The starting design was a 121-residue nanobody directed at a polyketide cyclase from Streptomyces. It sat with its CDR3 loop reaching into a largely hydrophobic pocket between the target's helices and strands, while its other loops and part of its framework met the target's C-terminal stretch.

Target sequence: MLGNHLAALNSGEADRIAADYAEDAIVVLPGKVVAGQEAIRDAFAENGAALPGARYATLSVTESSDLLLLEWQMDAHSVSVTDGIDTFLIYEGLIHRQTSRFTPVER

Starting nanobody: EVQLVESGGGLVQAGGSLRLSCAASGRLSGIFAIGWFRQAPGKERTFVARIILRGGITYYADSVKGRFTISRDNAKNTVYLQMNSLKPEDTAIYYCAALEVNFFSPTWRYWGQGTQVTVSS

Predicted complex (target, then binder):
Amino acid sequence: MLGNHLAALNSGEADRIAADYAEDAIVVLPGKVVAGQEAIRDAFAENGAALPGARYATLSVTESSDLLLLEWQMDAHSVSVTDGIDTFLIYEGLIHRQTSRFTPVER
Amino acid sequence: EVQLVESGGGLVQAGGSLRLSCAASGRLSGIFAIGWFRQAPGKERTFVARIILRGGITYYADSVKGRFTISRDNAKNTVYLQMNSLKPEDTAIYYCAALEVNFFSPTWRYWGQGTQVTVSS
């Protein structure tokens, strides 16, 4: 599941990324909530346009039952992330809840 | 929408000091950091410094470390850039910007109009 999710991120295809989410999925970020598969799709489409050429890589996956912790990194021309961390709640092969936190470093 | 208004630019002699202000307003809940960029004549805009709003962690470009200090007044939603030991090479238009983060992606989405800083020898 998460391996395919990161591959979809690197492809930039918003519909493919959104397909991993339940219709009523919720993603929580610092100060921000994105609710529903349509809103999640739109947010990924915006991200691809805003940060073309970004390359994402998995640092680790830790899981217990339906709870997964993903640690990740990203490199782009003007910014990088080395401390990405997301938590996922996954039921029946779909993401239902997600939290996300990372610290961008400007080049 | 987030609005950023810079102030405090001007003319200063080399070795002098200047303090820039960036007043932020609007929907700040989704903003991760506020920072400063600068653009010298004929050059690309480059990063100067930023402060993460939650926790106050700062980061500086190598060219300004030890001379510039970024800080924040939480009560006024204002970010400051204290510029000491100014050099002619610091001459530029200085822009305040706000960093919005979304799933896996950071974007400096909101920008001020810029304020001119001129350092004479």
């Amino acid at each position: 599941m998460l391996g395919n999710h990161l591959a979809a991120l690197n492809s930039g295809e918003a519909d493919r990324i959104a397909a991993d989410y339940a219709e009523d999925a919720i993603v929580v970020l610092p100060g921000k909530v994105v609710a529903g598969q349509e809103a999640i799709r739109d947010a990924f489409a915006e991200n691809g346009a805003a940060l073309p050429g970004a390359r994402y890589a998995t640092l680790s996956v830790t899981e217990s039952s339906d709870l997964l912790l993903l640690e990740w990194q990203m490199d782009a021309h003007s910014v990088s992330v080395t401390d990405g961390i997301d938590t996922f709640l996954i039921y029946e092969g779909l993401i239902h809840r997600q939290t996300s936190r990372f610290t961008p470093v400007e080049r | 929408e987030v609005q950023l208004v810079e102030s405090g630019g001007g003319l200063v002699q080399a070795g002098g000091s200047l303090r820039l202000s960036c007043a932020a307003s609007g929907r700040l809940s989704g903003i991760f950091a506020i920072g400063w960029f600068r653009q010298a004549p004929g050059k690309e805009r480059t990063f100067v410094a930023r402060i993460i709003l939650r926790g106050g962690i700062t980061y500086y470009a190598d060219s300004v470390k030890g001379r510039f200090t970024i800080s924040r007044d939480n009560a006024k939603n204002t970010v400051y850039l204290q510029m000491n030991s100014l050099k002619p090479e610091d001459t530029a238009i200085y822009y305040c910007a706000a960093l919005e983060v979304n799933f896996f992606s950071p974007t400096w989405r909101y920008w001020g109009q810029g304020t001119q800083v001129t350092v004479s020898s």

All structures and effects on binding were computed, and none was measured. Residues are numbered sequentially along each chain, without an antibody numbering scheme.

The binder's Phe103 and Phe104 occupied the pocket. Outside it, the binder's Phe32, Arg50, Leu99 and Pro106 gathered around target Pro104. Each candidate was made from, and compared with, the best design so far, called the reference, which at first was the starting design.

## Candidate 1: position 102

Asparagine 102 in the binder's CDR3 was changed to valine. It had only grazed the target, near Leu29, Lys32, Val34, Ala43, Asn47 and Phe102. The candidate was predicted to bind far worse and had no reliable bound structure. Such light contacts did not explain the loss, although a β-branched residue may have disturbed the turn leading into the pocket.

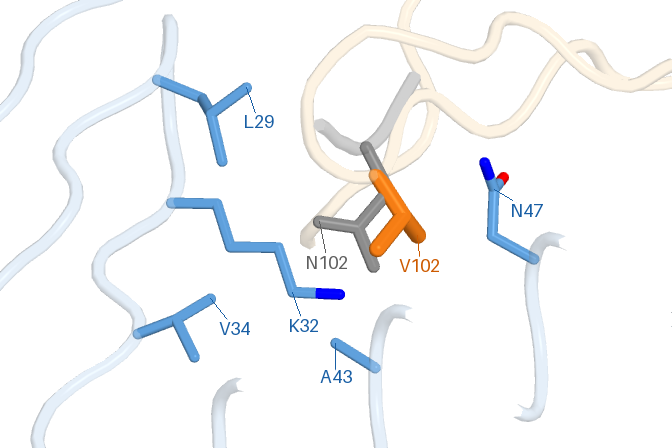
Asparagine 102 to valine, with the old side chain in gray, the new one in orange, and target Leu29, Lys32, Val34, Ala43 and Asn47 in blue. Throughout, dashed lines are the polar contacts of just the one model drawn; the text follows the consensus of the predictions, so the two can differ.

## Candidate 2: position 99

The substitution of leucine 99 to lysine altered a CDR3 residue that rested against target Pro104. Predicted binding was far worse, and the nanobody could not be placed with confidence. A charged side chain was probably a poor partner for the nonpolar proline ring.

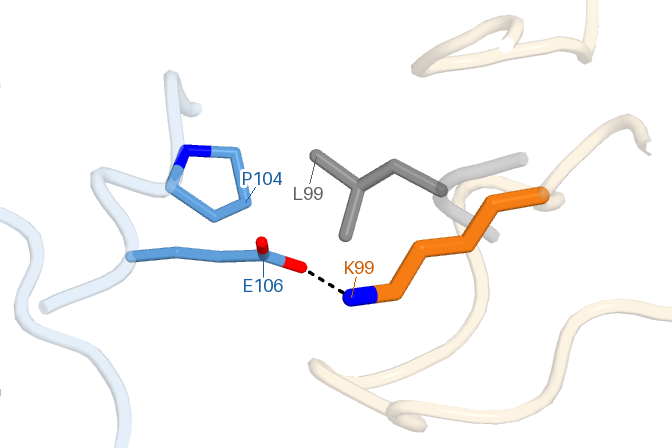
Leucine 99 to lysine, beside target Pro104 and Glu106.

## Candidate 3: positions 54, 106 and 108

This candidate combined arginine 54 to serine in CDR2 with proline 106 to phenylalanine and tryptophan 108 to arginine in CDR3. On the target, the arginine had brushed Pro30 and Gly31, the proline had fitted against Met74, Val79, Phe102 and Pro104, and the tryptophan had lain against Glu106 and hydrogen-bonded to it. The combination was predicted to bind far worse. No dependable structure emerged. Replacing a compact, rigid proline with a bulky residue may have distorted the loop, but no single substitution could be blamed.

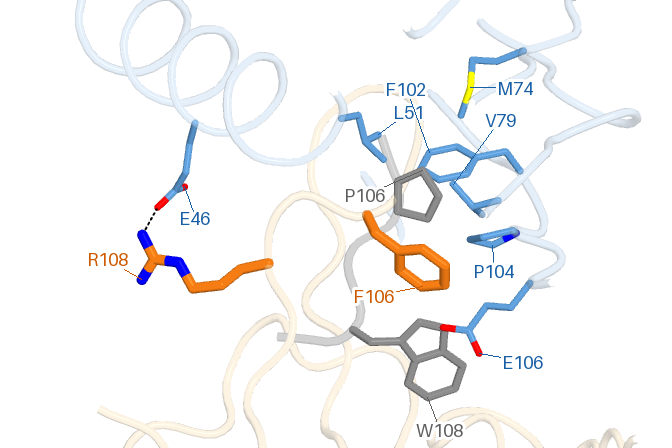
Proline 106 to phenylalanine and tryptophan 108 to arginine, with target residues including Met74, Val79, Pro104 and Glu106.

## Candidate 4: positions 50, 54 and 99

Arginine 50 to tyrosine and arginine 54 to phenylalanine, both in CDR2, accompanied leucine 99 to tyrosine. The binder's Arg50 had hydrogen-bonded to the backbone of target Pro104, which the leucine also touched, while its Arg54 lay near target Pro30 and Gly31. The prediction was for far worse binding, with an uncertain placement. The added rings may have crowded this surface, though their separate effects were unresolved.

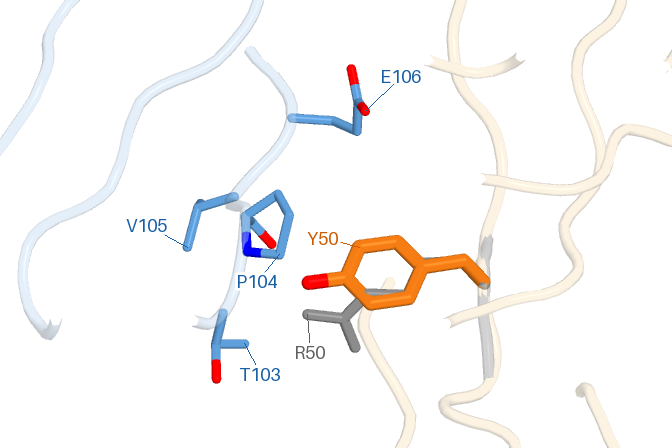
Arginine 50 to tyrosine, overlaid on the reference pose, near target Thr103, Pro104, Val105 and Glu106.

## Candidate 5: position 29

In CDR1, serine 29 was changed to lysine at a site that skimmed target Pro30 and Gly31. Predicted binding was essentially unchanged, and the substitution was not kept. The lysine made only glancing contact with target Gly31, suggesting a peripheral position with room to spare.

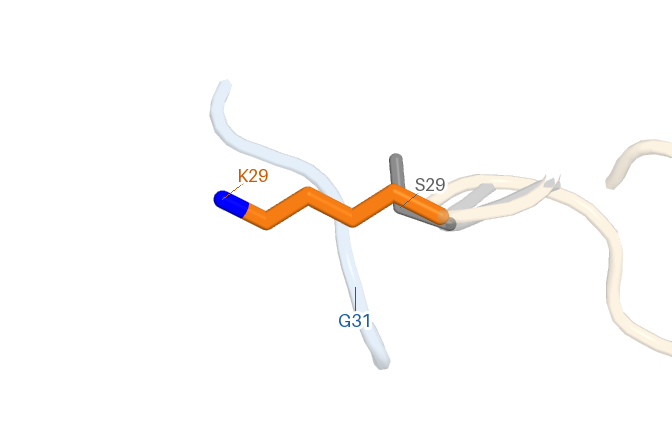
Serine 29 to lysine, near target Gly31.

## Candidate 6: position 104

Phenylalanine 104 in CDR3 was changed to serine. Its ring had nestled among target Leu9, Phe44, Tyr56, Trp72 and Asp86, and its backbone had hydrogen-bonded to that tyrosine. This candidate was predicted to bind far worse and gave no trustworthy pose. A small polar side chain presumably left the aromatic pocket unfilled.

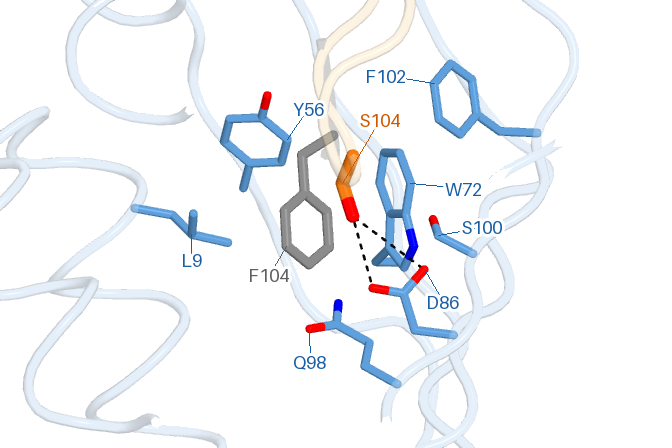
Phenylalanine 104 to serine, among target residues including Leu9, Tyr56, Trp72 and Asp86.

## Candidate 7: position 30

The change of glycine 30 to methionine added a side chain where CDR1 lightly met target Gly31. Binding was predicted to be far worse. The pose was uncertain, and the glycine's slight contact offered no clear explanation.

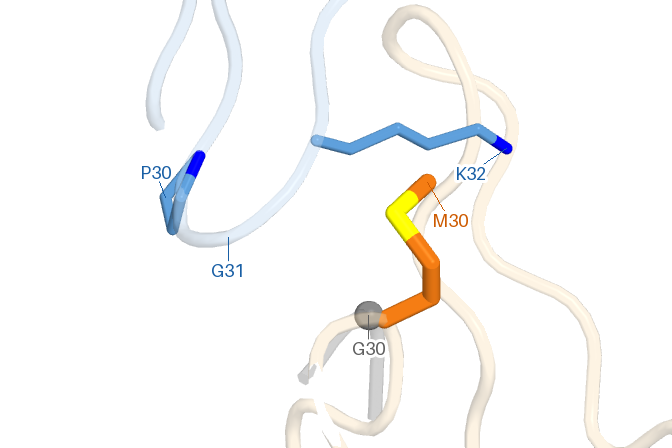
Glycine 30 to methionine, overlaid on the reference pose, beside target Pro30, Gly31 and Lys32.

## Candidate 8: position 59

Tyrosine 59 in CDR2, which leaned on target Val105, was changed to isoleucine. The result was predicted to bind worse, so the starting design remained the reference. New contacts could not be assigned reliably, but a broad ring may have covered the valine better than a shorter, branched chain could.

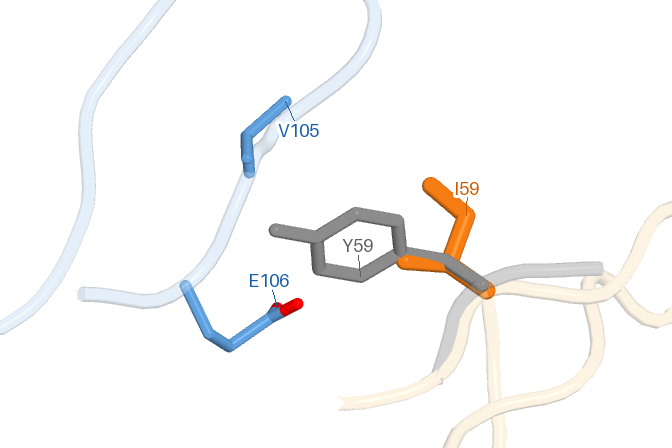
Tyrosine 59 to isoleucine, next to target Val105 and Glu106.

## Candidate 9: position 103

Phenylalanine 103 in CDR3 was changed to leucine. It had contacted target Val27, Leu29, Val34, Ile40, Ala43 and Phe44, with a backbone hydrogen bond to target Asn47. The candidate was predicted to bind better and became the reference.

The leucine gave up target Leu29 and Val34 but kept the other contacts, and the backbone of binder Val101 gained a hydrogen bond to target Lys32. A smaller hydrophobic residue may have let the loop settle more comfortably, even though it touched less of the pocket.

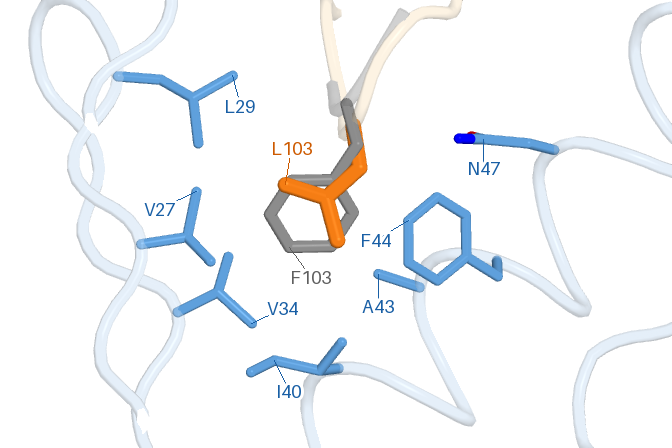
Phenylalanine 103 to leucine, among target Val27, Leu29, Val34, Ile40, Ala43, Phe44 and Asn47.

## Candidate 10: position 101

The substitution of valine 101 to isoleucine lengthened a CDR3 residue that touched target Phe102 and bonded through its backbone to target Lys32. Predicted binding was better, and the new reference carried both Ile101 and Leu103.

The isoleucine lost the hydrogen bond but reached target Pro30 and Pro104 as well as Phe102. Binder Phe32 also gained contact with target Pro30, and a close approach of like charges between binder Glu100 and target Glu46 disappeared. The extra carbon probably filled a nonpolar gap between the target's loops.

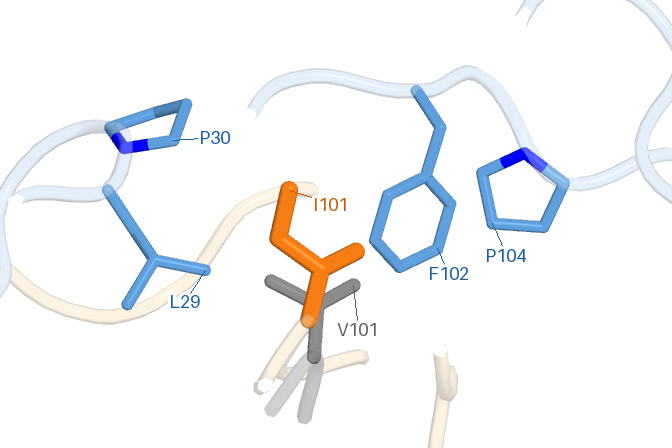
Valine 101 to isoleucine, with target Leu29, Pro30, Phe102 and Pro104.

## Candidate 11: position 104

The binder's phenylalanine 104 was changed to threonine. In this reference the ring touched target His5 and Leu70 in addition to its earlier partners. Far worse binding was predicted. Threonine kept the backbone hydrogen bond to target Tyr56 and added one from its side chain, but lost the rest of the pocket. New hydrogen bonds from binder Asn102 to target Lys32 and Glu46 apparently could not replace a buried ring.

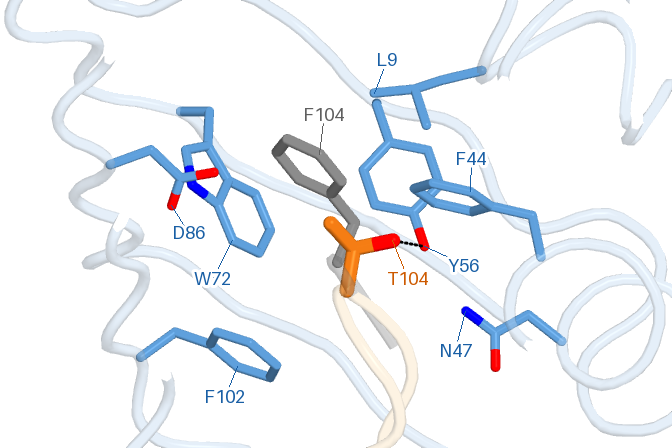
Phenylalanine 104 to threonine, with target residues including Leu9, Phe44, Tyr56 and Trp72.

## Candidate 12: positions 32, 104 and 108

Here phenylalanine 104 to threonine was joined by phenylalanine 32 to tyrosine and tryptophan 108 to tyrosine. The first site had filled the pocket, the second had touched target Pro30, Arg101 and Pro104, and the third had engaged target Glu106. Together they were predicted to bind far worse.

Binder Tyr32 hydrogen-bonded to the backbone of target Phe102, and binder Tyr108 preserved the contacts with target Glu106, which also gained a salt bridge to binder Arg50. The threonine reached only target Tyr56 and Trp72. Given its effect alone, it could have accounted for the loss, leaving the value of the tyrosines unknown.

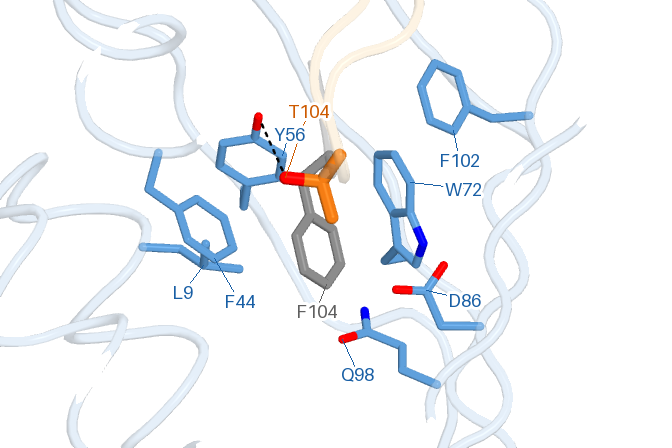
Phenylalanine 104 to threonine in this combination, with target residues including Tyr56, Trp72, Asp86 and Gln98.

## Candidate 13: position 105

Serine 105 in CDR3, which lay against target Asn47, was changed to glycine. The candidate was predicted to bind worse. Glycine made only faint contacts, binder Leu103 lost its backbone hydrogen bond to target Asn47, and binder Pro106 parted from target Met74. The loop may have loosened with too little gained in return.

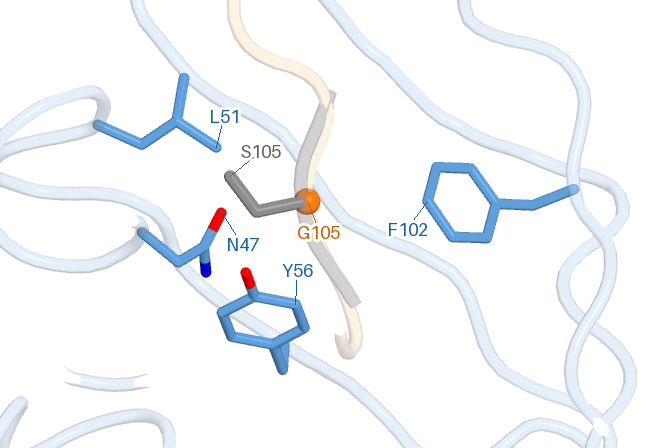
Serine 105 to glycine, near target Asn47, Leu51, Tyr56 and Phe102.

## Candidate 14: position 104

Changing phenylalanine 104 to glycine removed the binder side chain that sat among target Phe44, Tyr56 and Trp72. Predicted binding was far worse. The backbone hydrogen bond to target Tyr56 survived, which suggested that the position owed much of its value to the ring's packing.

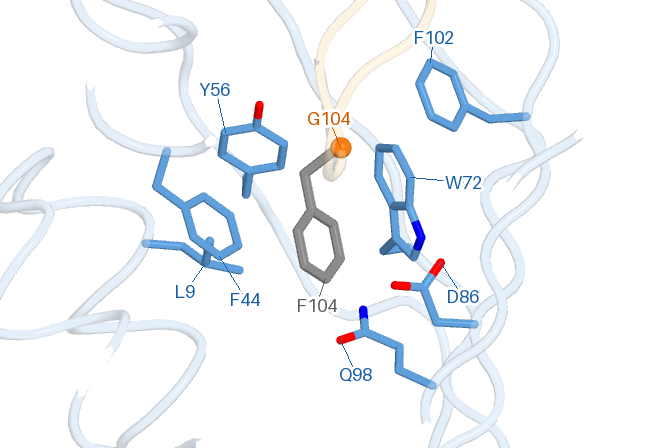
Phenylalanine 104 to glycine, with target residues including Leu9, Phe44, Tyr56 and Trp72.

## Candidate 15: position 32

In CDR1, phenylalanine 32 was changed to valine. Its ring had spanned target Pro30, Arg101 and Pro104. This nanobody was predicted to bind far worse. Valine held no consistent contact with the target, and binder Ile101 lost touch with target Pro104. The ring probably supplied both reach and support for the neighboring CDR3.

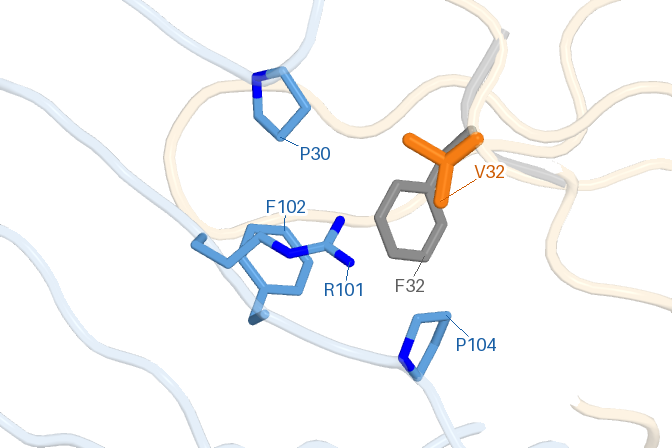
Phenylalanine 32 to valine, facing target Pro30, Arg101, Phe102 and Pro104.

## Candidate 16: positions 30, 105 and 107

Glycine 30 to glutamate, serine 105 to glycine and threonine 107 to isoleucine were made together. The original glycine and threonine had only brushed target Gly31 and Ala50, respectively, while the serine rested on target Asn47. The candidate was predicted to bind better, and all three substitutions entered the reference.

Binder Glu30 lay against the oppositely charged target Lys32, and binder Ile107 covered Glu46 and Ala50 on the target's helix. Hydrogen bonds formed from the backbone of binder Ile101 to target Lys32 and from binder Asn102 to the backbone of target Ala43. Binder Gly105 again touched little, and the bond from binder Leu103 to target Asn47 was lost. Since that glycine alone had been unfavorable, the gain probably came from its companions or from the combination.

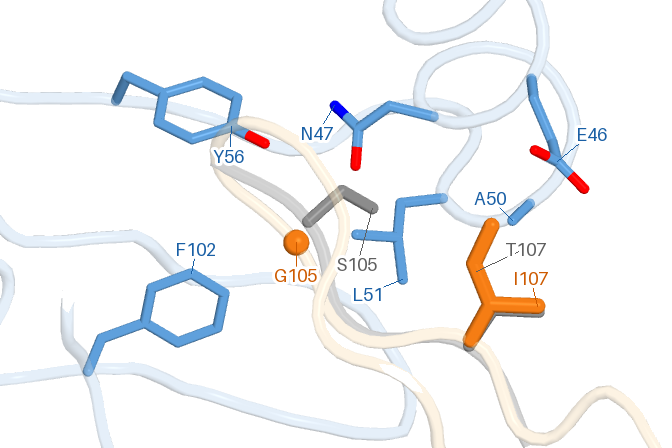
Serine 105 to glycine and threonine 107 to isoleucine, with target residues including Glu46, Asn47, Ala50 and Leu51.

## Candidate 17: position 104

Phenylalanine 104 to threonine was made in the updated reference, where the ring held the same pocket contacts as before. The prediction was for worse binding. Threonine hydrogen-bonded to target Tyr56 and touched target Trp72, while binder Asn102 gained hydrogen bonds to target Glu46 and Asn47. The surrounding interface may have cushioned the loss, which was smaller than in the earlier background.

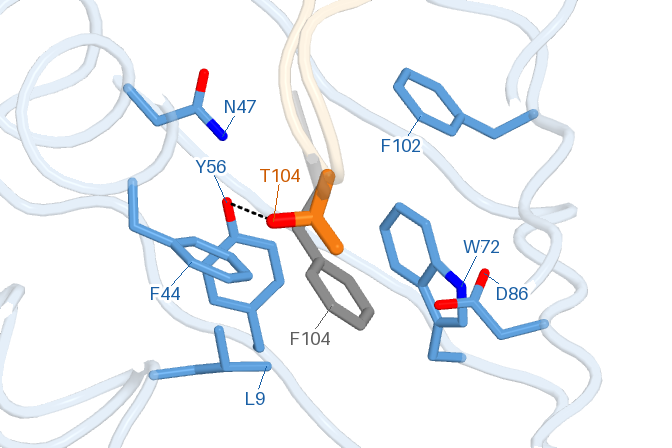
Phenylalanine 104 to threonine, with target residues including Phe44, Asn47, Tyr56 and Trp72.

## Candidate 18: position 104

The substitution of phenylalanine 104 to tyrosine added a hydroxyl to the binder's ring where it sat among target Leu9, Phe44, Tyr56 and Trp72. It was predicted to bind worse and was not kept. The tyrosine hydrogen-bonded to target Asp86 and Gln98 but lost target His5 and Leu70, and binder Glu30 and Ile101 slipped from target Lys32 and Pro30, respectively. The new bonds may not have repaid the cost of stripping water from the hydroxyl and making room for it.

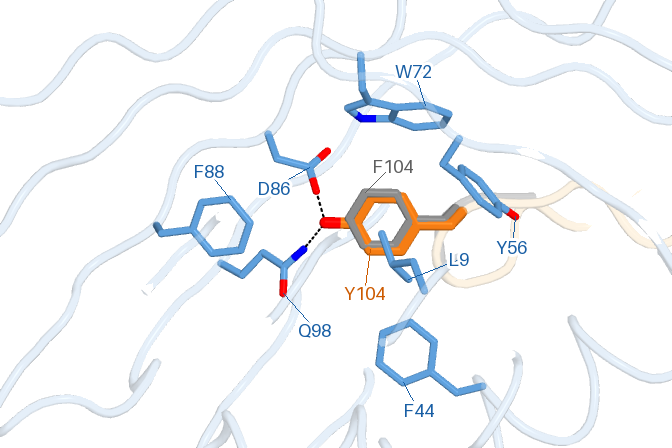
Phenylalanine 104 to tyrosine, with target residues including Tyr56, Trp72, Asp86 and Gln98.

## The resulting design and the target's preferences

Candidate 16 was the best design overall and was predicted to bind far better than the start, with a confidently modelled interface. It carried glycine 30 to glutamate, valine 101 to isoleucine, phenylalanine 103 to leucine, serine 105 to glycine and threonine 107 to isoleucine.

Final nanobody: EVQLVESGGGLVQAGGSLRLSCAASGRLSEIFAIGWFRQAPGKERTFVARIILRGGITYYADSVKGRFTISRDNAKNTVYLQMNSLKPEDTAIYYCAALEINLFGPIWRYWGQGTQVTVSS

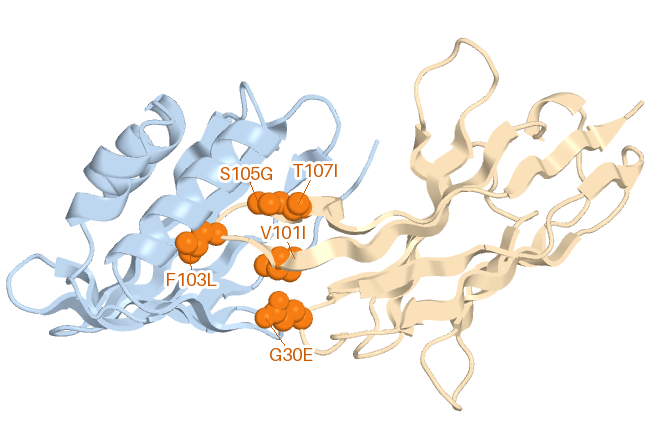
The whole final complex, with the target in pale blue, the binder in pale orange and the side chains that differ from the start as orange spheres.

The predictions favored a binder whose hydrophobic side chains matched the pocket in size. Phenylalanine at position 104 was preferred to every alternative tried, leucine suited 103 better than phenylalanine, and isoleucine suited 101 better than valine. At the rim, phenylalanine at 32 bridged the target's loops where valine fell short. Glutamate at 30 and isoleucine at 107 were favored as part of a set with glycine at 105. In the final model, salt bridges from binder Glu100 to target Lys32 and from binder Arg109 to target Glu46 flanked this core, though neither binder position was varied.

The predictions also favored keeping the binder's Tyr59, Leu99 and Asn102 and, less certainly, its Arg50, Pro106 and Trp108, which were changed only in groups. They argued against lysine at 99, methionine at 30 and glycine at 105 on its own. Most consistently, they argued against shrinking the ring at 104 or trading its nonpolar fit for extra hydrogen bonds.